# Substitutions in a nanobody designed against ribosomal protein L6

The target was 50S ribosomal protein L6 from Candidatus Brocadiales.

Target sequence: MNKFIDPKLYGLPPSTKLTQASTNQFEIIIQRKSRIIMKDGEGILAKANKIKHHVPGAKVSLKTSAPVCSKTKVFLEGYGIRVSVHC

Starting nanobody, numbered sequentially: EVQLVESGGGLVQPGGSLRLSCAASGFISSIVGMGWFRQAPGQEREFVALIVIRYGTTDYEDSAKGRFTISRDNAKNTVYLQMNSLKPEDTGVYFCAAFTLDGRPPKLSEYWGQGTQVTVSS

The predicted pose of the binder on its target:
């Protein structure tokens, strides 16, 4: 069960779509058609780091409807941000 | 510094198989992903397959799905590309790539092998 939570609690922009699966497990939701590129990956990592600042030990993942560039996937998952593509 | 050595290329008939190997050495503890890219003459290097070290996640370009399998030998820091049902369109130089995370701000650094030729021809 994943319900939307207030991103401002974690210092994130109000437009951020954020869910929490458990005390330590968060998902950033991006629903768009354009490909997730490295610049997007950098932004996603920054958001994940803000969440981890508020909840030490948090696991943050990306759930998206967009295609993700292969190098961007390596970047995010290399920092422990699991990438899930759902179309 | 990461050094990559590819092997396993060659000449094969359509429908045949090849297995490419890529051995990594140097600062291998910083590698977060490894993969294969290919380049036909006069064309840009294009993505073929990728494995993420942390999760074992694999990704393939569309034409490779179902025919190619990327795998990794944890003990030897070696990745493999098993290529089955080869087609003339698969012809090209296959490059091994390794990706590392370093620096502030974080960035993905790329290391490349010298390439191994794969030729699929009657």
């Amino acid at each position: 069960m994943n319900k939307f939570i207030d991103p401002k609690l974690y210092g994130l922009p109000p437009s951020t779509k954020l869910t929490q699966a458990s005390t330590n497990q968060f998902e950033i939701i991006i629903q768009r058609k354009s490909r997730i590129i490295m610049k997007d990956g950098e932004g996603i990592l920054a958001k994940a780091n803000k969440i981890k600042h508020h909840v030490p030990g948090a696991k943050v993942s990306l759930k998206t409807s967009a295609p993700v560039c292969s190098k961007t996937k390596v970047f995010l998952e290399g920092y422990g941000i699991r990438v899930s593509v759902h179309c | 510094e990461v050094q990559l050595v590819e092997s396993g290329g060659g000449l094969v008939q359509p429908g045949g198989s090849l297995r490419l190997s890529c051995a990594a050495s140097g600062f291998i503890s910083s590698i977060v992903g490894m993969g294969w890219f290919r380049q036909a003459p006069g064309q840009e290097r294009e993505f073929v397959a990728l494995i993420v070290i942390r999760y074992g996640t694999t990704d393939y370009e569309d034409s490779a799905k179902g025919r190619f399998t990327i795998s990794r030998d944890n003990a030897k820091n070696t990745v493999y590309l098993q290529m089955n049902s080869l087609k003339p369109e698969d012809t090209g130089v296959y490059f091994c790539a390794a990706f590392t995370l370093d620096g502030r701000p974080p960035k993905l650094s790329e290391y490349w092998g010298q390439g191994t030729q794969v030729t699929v021809s009657s």

All structures were modeled, so every effect on binding is a prediction rather than a measurement.

## 1. Pro106Val

The Pro106Val variant was predicted to be detrimental. In the binder's CDR3 loop, Pro106 had rested against target Leu45, Phe75 and Tyr79. Valine kept both aromatic contacts but lost Leu45, suggesting that the proline ring fitted this hydrophobic patch better. The starting nanobody remained the working design.

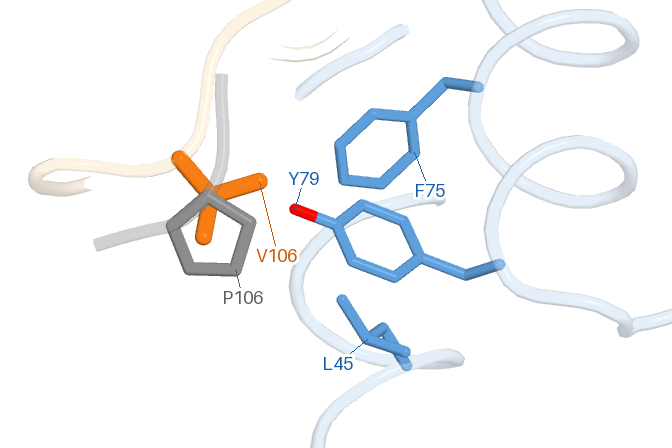
Pro106Val beside target Leu45, Phe75 and Tyr79, with the old side chain in gray, the new in orange and target residues in blue. Throughout, dashed lines are the polar contacts of just the one model drawn; the text follows the consensus of the predictions, so the two can differ.

## 2. Pro106Leu/Leu108Ile/Glu110Gln

Relative to the working design, Pro106Leu/Leu108Ile/Glu110Gln was predicted to bind far worse. The original CDR3 residues had covered target Met38, Leu45, Lys71, Phe75 and Tyr79, with Glu110 forming a salt bridge to Lys71. The variant could not be placed reliably on the target and was discarded. Reshaping two hydrophobic side chains while removing a complementary charge may have undermined the loop's fit.

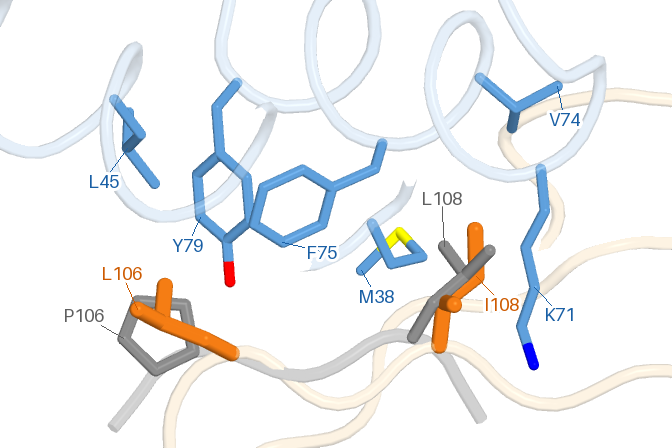
Leu108Ile and Pro106Leu with target Met38, Leu45, Lys71, Val74, Phe75 and Tyr79.

## 3. Tyr55Arg/Asp59Trp/Glu110Lys

For Tyr55Arg/Asp59Trp/Glu110Lys, the prediction was weaker binding. In CDR2, Tyr55 had contacted target Glu77, Gly80 and Arg82, and Asp59 had paired with target Lys73. The binder now adopted a different pose, with Trp59 against target Pro56 and Gly57 and neither Arg55 nor Lys110 steadily engaged. Losing two acidic partners of the target's lysines plausibly disfavored the original arrangement. The variant was not kept.

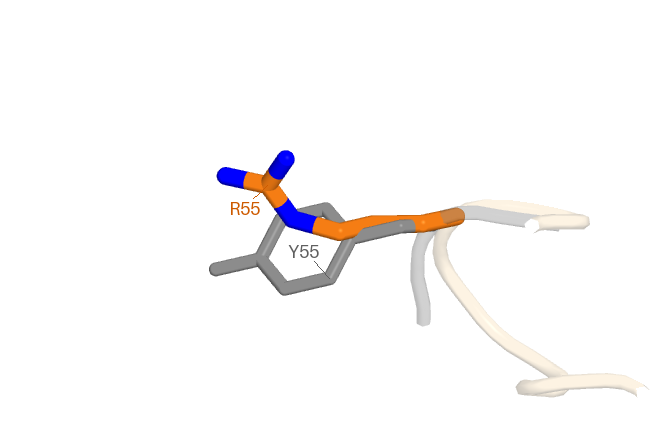
Tyr55Arg, with the previous binder superimposed on the new pose.

## 4. Thr57Ser

The Thr57Ser variant was computed to be inconsequential. Serine preserved the hydrogen bond from this CDR2 position to target Glu77, suggesting that threonine's methyl group was dispensable. The salt bridge between binder Asp59 and target Lys73 disappeared without evident net cost. The working design was unchanged.

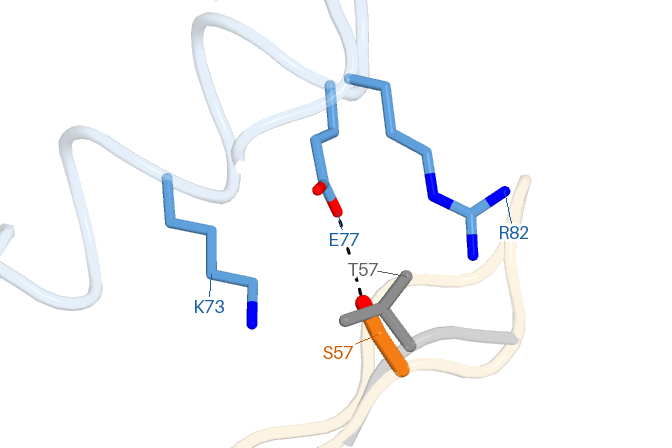
Thr57Ser with target Lys73, Glu77 and Arg82.

## 5. Val32Ile/Arg54Ala

Compared with the working design, Val32Ile/Arg54Ala was expected to bind far worse. Val32 in CDR1 had lain against target Gly78, while Arg54 in CDR2 had touched target Gly80 and hydrogen-bonded to the backbone of Glu77 and Gly78. No dependable binding geometry emerged, so crowding by isoleucine and loss of those bonds remained only possible explanations. Neither substitution was retained here.

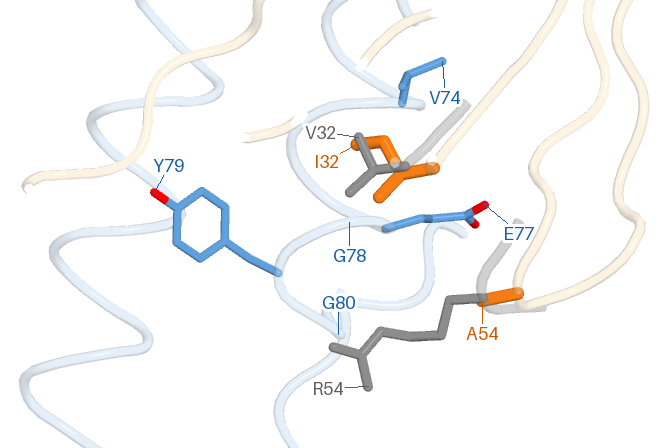
Val32Ile and Arg54Ala with target Val74, Glu77, Gly78, Tyr79 and Gly80.

## 6. Tyr55Phe/Gly56Asp/Thr57Ser

With Tyr55Phe/Gly56Asp/Thr57Ser, predicted binding improved, and this CDR2 variant became the working design. Phe55 gave up tyrosine's hydrogen bond to the target Gly80 backbone but added Ile81 to its packing against Glu77, Gly80 and Arg82. Ser57 still bonded to target Glu77, and Asp56 made no stable contact.

Elsewhere, binder Thr58 gained a backbone hydrogen bond to target Lys73, and binder Leu108 reached target Val74. The Asp59 salt bridge was lost, as was the bond from binder Arg54 to the target Glu77 backbone. Because Thr57Ser alone had been neutral, the gain probably involved position 55, position 56 or the combination.

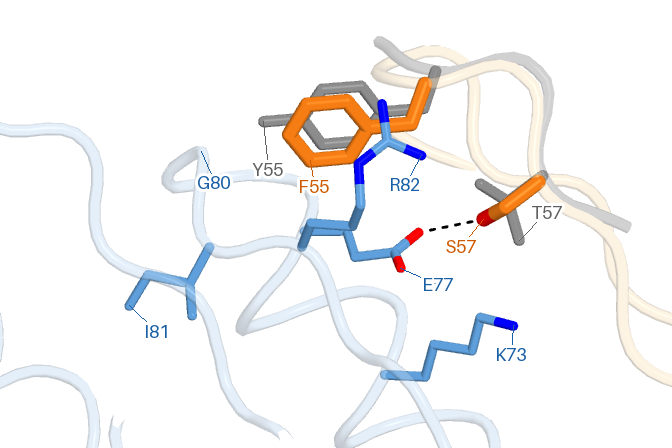
Tyr55Phe and Thr57Ser with target Lys73, Glu77, Gly80, Ile81 and Arg82.

## 7. Arg54Ala/Pro106Val

The computed verdict on Arg54Ala/Pro106Val was unfavorable, and it was set aside. Binder Arg54 had by now only grazed target Glu77, Gly78 and Gly80, and alanine grazed Glu77 alone. Val106 kept all three of proline's target partners. The contacts therefore explained little, although the result agreed with that of Pro106Val alone.

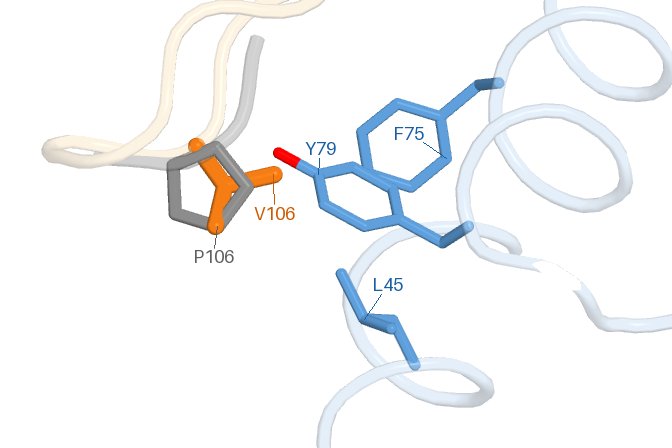
Pro106Val with target Leu45, Phe75 and Tyr79.

## 8. Val32Ile/Pro106Val

Against the working design, Val32Ile/Pro106Val was predicted to bind worse. Ile32 added target Val74 to its Gly78 contact, but Val106 lost target Leu45 and Phe75, keeping only Tyr79. A backbone hydrogen bond between binder Asp102 and target Tyr79 also disappeared. Poorer seating of CDR3 may have outweighed the added CDR1 contact, and the variant was dropped.

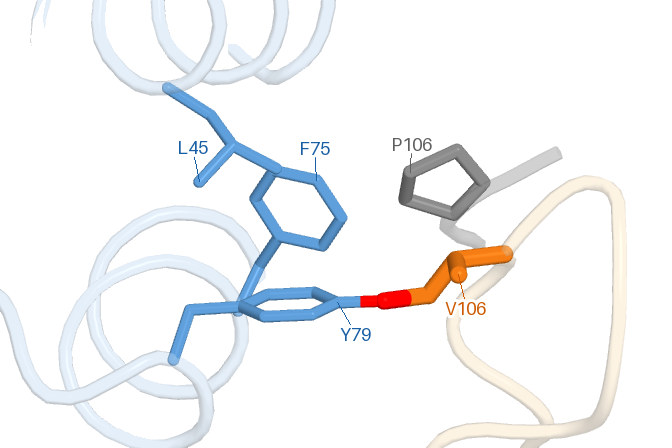
Pro106Val alongside target Leu45, Phe75 and Tyr79.

## 9. Phe55Leu/Ser57Thr/Thr58Glu

For Phe55Leu/Ser57Thr/Thr58Glu, modeled binding was much weaker. Leu55 no longer reached target Ile81, and Glu58 only brushed target Lys73 where threonine had made a backbone hydrogen bond. Thr57 maintained the bond to target Glu77. Binder Leu50 and Leu108 lost target Ser70 and Val74, respectively. The Asp59 salt bridge returned but apparently could not offset the diminished packing, and the variant was rejected.

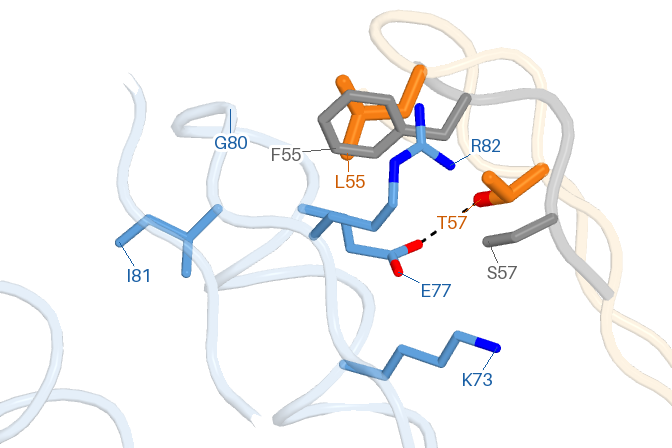
Phe55Leu and Ser57Thr with target Lys73, Glu77, Gly80, Ile81 and Arg82.

## 10. Ser109Asn

The Ser109Asn variant was predicted to be beneficial and was carried forward. Neither residue at this CDR3 position contacted the target consistently. However, binder Lys107 gained a backbone hydrogen bond to target Tyr79, while binder Val52 lost a contact with target Glu77. The benefit was presumably indirect, perhaps arising from the conformation of the loop.

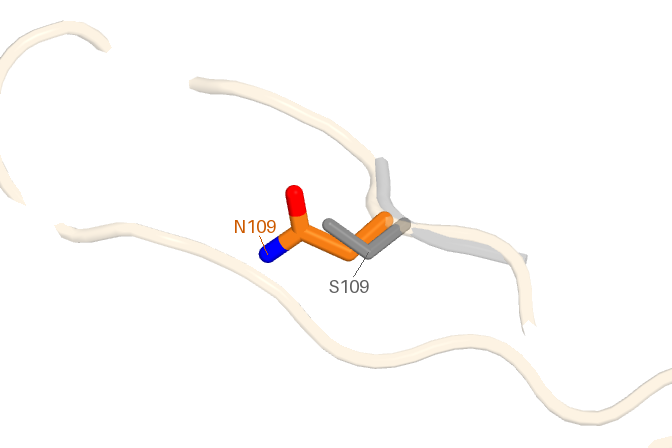
Ser109Asn, with no target residue near enough to be shown.

## 11. Phe55Thr

Relative to the working design, Phe55Thr was expected to bind far worse and was not adopted. The phenyl ring had spanned target Glu77, Gly80, Ile81 and Arg82, whereas threonine scarcely reached Glu77. Binder Val52 also lost target Val74. This single substitution indicated that a small polar side chain could not cover the surface where the target helix gives way to a loop.

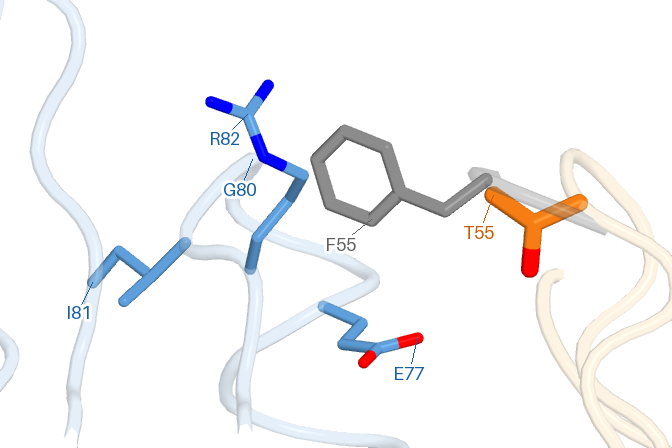
Phe55Thr with target Glu77, Gly80, Ile81 and Arg82.

## 12. Arg54His

With Arg54His, predicted binding was about the same. Arginine had packed against target Glu77, whereas histidine made only glancing contact with Glu77 and Gly80. Binder Val52 regained its contact with target Glu77. Arginine's length and charge thus seemed unnecessary in this background, but the working design was left as it was.

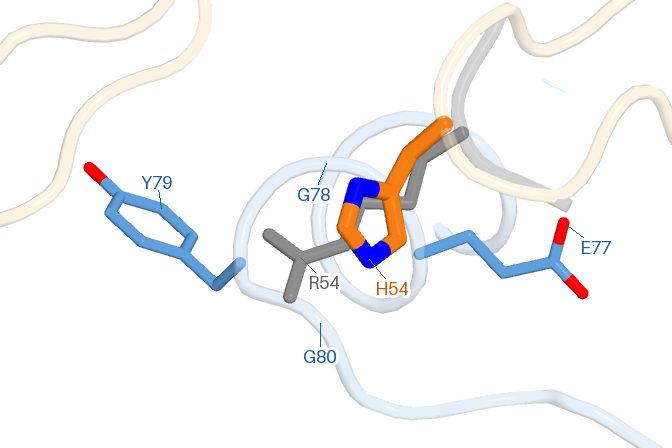
Arg54His with target Glu77, Gly78, Tyr79 and Gly80.

## 13. Arg54Ala/Gly103Arg

The computed verdict on Arg54Ala/Gly103Arg was favorable, and both substitutions entered the working design. Alanine reduced the packing against target Glu77 to a marginal contact, and Arg103 in CDR3 skimmed target Tyr79 much as glycine had. These contacts did not account for the gain, and neither substitution was tested alone.

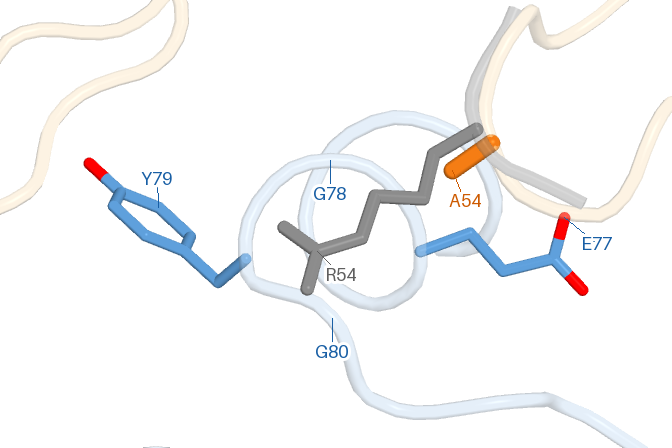
Arg54Ala with target Glu77, Gly78, Tyr79 and Gly80.

## 14. Phe99Val/Asp102Asn

Compared with the working design, Phe99Val/Asp102Asn was predicted to bind worse and was discarded. In CDR3, Phe99 had covered target Lys71 and Val74, but valine reached only Val74. Binder Phe37 also lost target Lys71, and binder Leu108 lost target Met38 and Val74. Since Asn102 preserved the backbone hydrogen bond to target Tyr79, removal of the ring was the likelier cause, though it was not isolated.

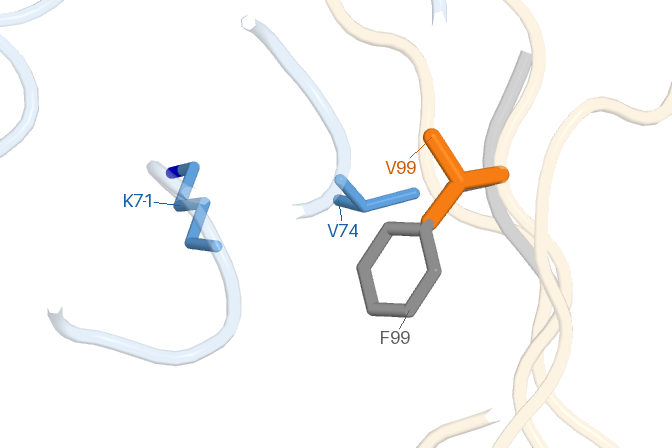
Phe99Val with target Lys71 and Val74.

## 15. Phe55Tyr/Ser57Thr/Arg103Gly

For Phe55Tyr/Ser57Thr/Arg103Gly, the prediction was much weaker binding. Tyr55 recovered its hydrogen bond to the target Gly80 backbone but lost packing against Gly80 and Ile81. Contacts at binder positions 57 and 103 were unchanged. Close packing may suit this target loop better than a hydroxyl does, although the effects of the three reversions could not be separated. None was retained.

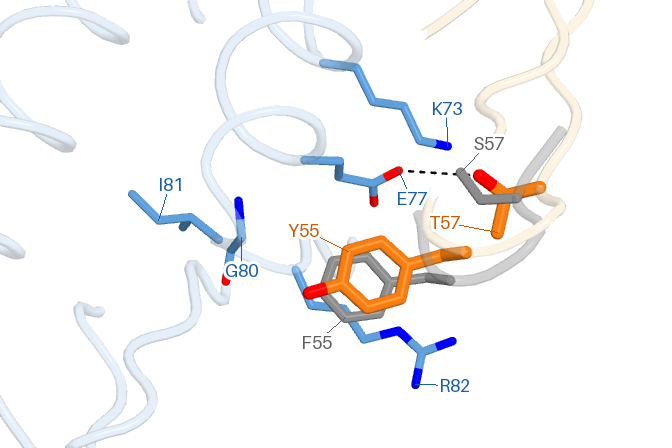
Phe55Tyr and Ser57Thr with target Lys73, Glu77, Gly80, Ile81 and Arg82.

## 16. Ile28Val/Ala54Arg/Pro105Gly

The Ile28Val/Ala54Arg/Pro105Gly variant was computed to be detrimental and was not kept. Position 28 in CDR1 remained without a lasting contact, and Arg54 only skirted target Glu77 through Gly80. Gly105, unlike proline, formed a backbone hydrogen bond to target Tyr79, but binder Lys107 lost its own. Glycine may have loosened CDR3 while merely exchanging one bond for another.

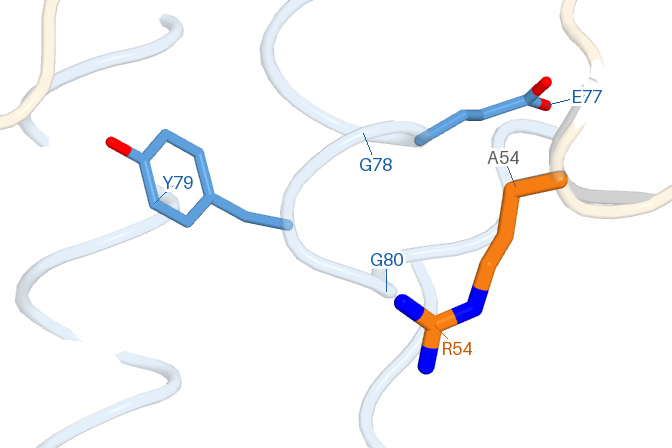
Ala54Arg with target Glu77, Gly78, Tyr79 and Gly80.

## 17. Val32Leu/Ser57Thr/Pro106Glu

Against the working design, Val32Leu/Ser57Thr/Pro106Glu was expected to bind far worse and was rejected. Leu32 still met target Gly78, and Thr57 still bonded to target Glu77. Glu106 kept target Leu45 and Tyr79 but lost Phe75. Binder Phe37 lost target Lys71, and binder Lys107 lost its bond to target Tyr79. Placing a carboxylate on a hydrophobic patch plausibly contributed to the decline.

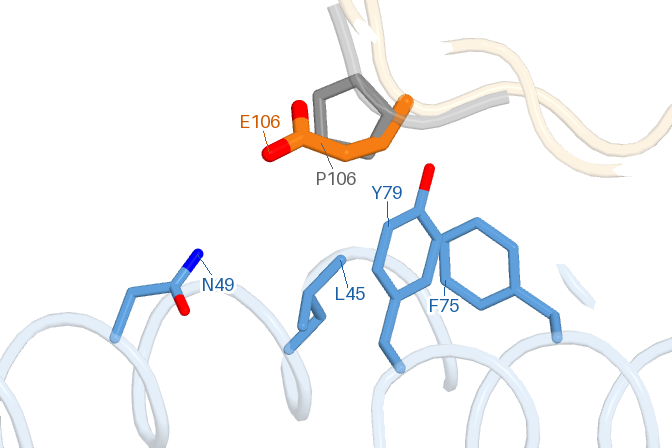
Pro106Glu with target Leu45, Asn49, Phe75 and Tyr79.

## Final design

The best design was variant 13, which differed from the starting nanobody by Arg54Ala/Tyr55Phe/Gly56Asp/Thr57Ser/Gly103Arg/Ser109Asn. It was predicted to bind far better than the start, and its interface was modeled with confidence.

Final sequence: EVQLVESGGGLVQPGGSLRLSCAASGFISSIVGMGWFRQAPGQEREFVALIVIAFDSTDYEDSAKGRFTISRDNAKNTVYLQMNSLKPEDTGVYFCAAFTLDRRPPKLNEYWGQGTQVTVSS

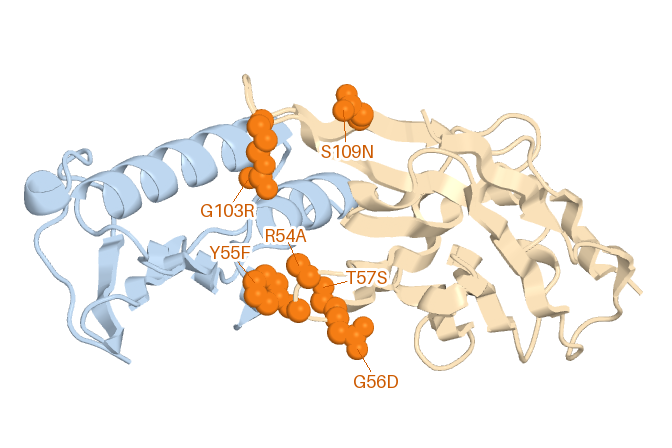
The final complex, with the target in pale blue, the binder in pale orange and side chains that differ from the start as orange spheres.

## Features favored by the predictions

The predictions favored broad nonpolar coverage of the target helix from Ser70 to Tyr79. In CDR3, this meant an aromatic residue at 99 over target Lys71 and Val74, with Leu101, Pro106 and Leu108 around target Phe75. Binder Val32, Phe37, Phe47, Leu50 and Val52 completed the surface. Polar support came from the Glu110 salt bridge to target Lys71 and from backbone hydrogen bonds linking Asp102 and Lys107 to target Tyr79. Asparagine was preferred to serine at 109, apparently for indirect reasons.

In CDR2, the models favored phenylalanine at 55 against target Glu77 and the Gly80 to Arg82 loop, with a small hydroxyl side chain at 57 bonded to Glu77. Binder Ala54, Asp56 and Arg103 were supported only in combinations, and the Asp59 salt bridge appeared dispensable.

The predictions argued against shrinking Phe55 or replacing Pro106, since every variant that did so fared worse. On the less direct evidence of combined substitutions, they also discouraged restoring tyrosine at 55, enlarging Val32, shrinking Phe99 and removing the negative charge at 110.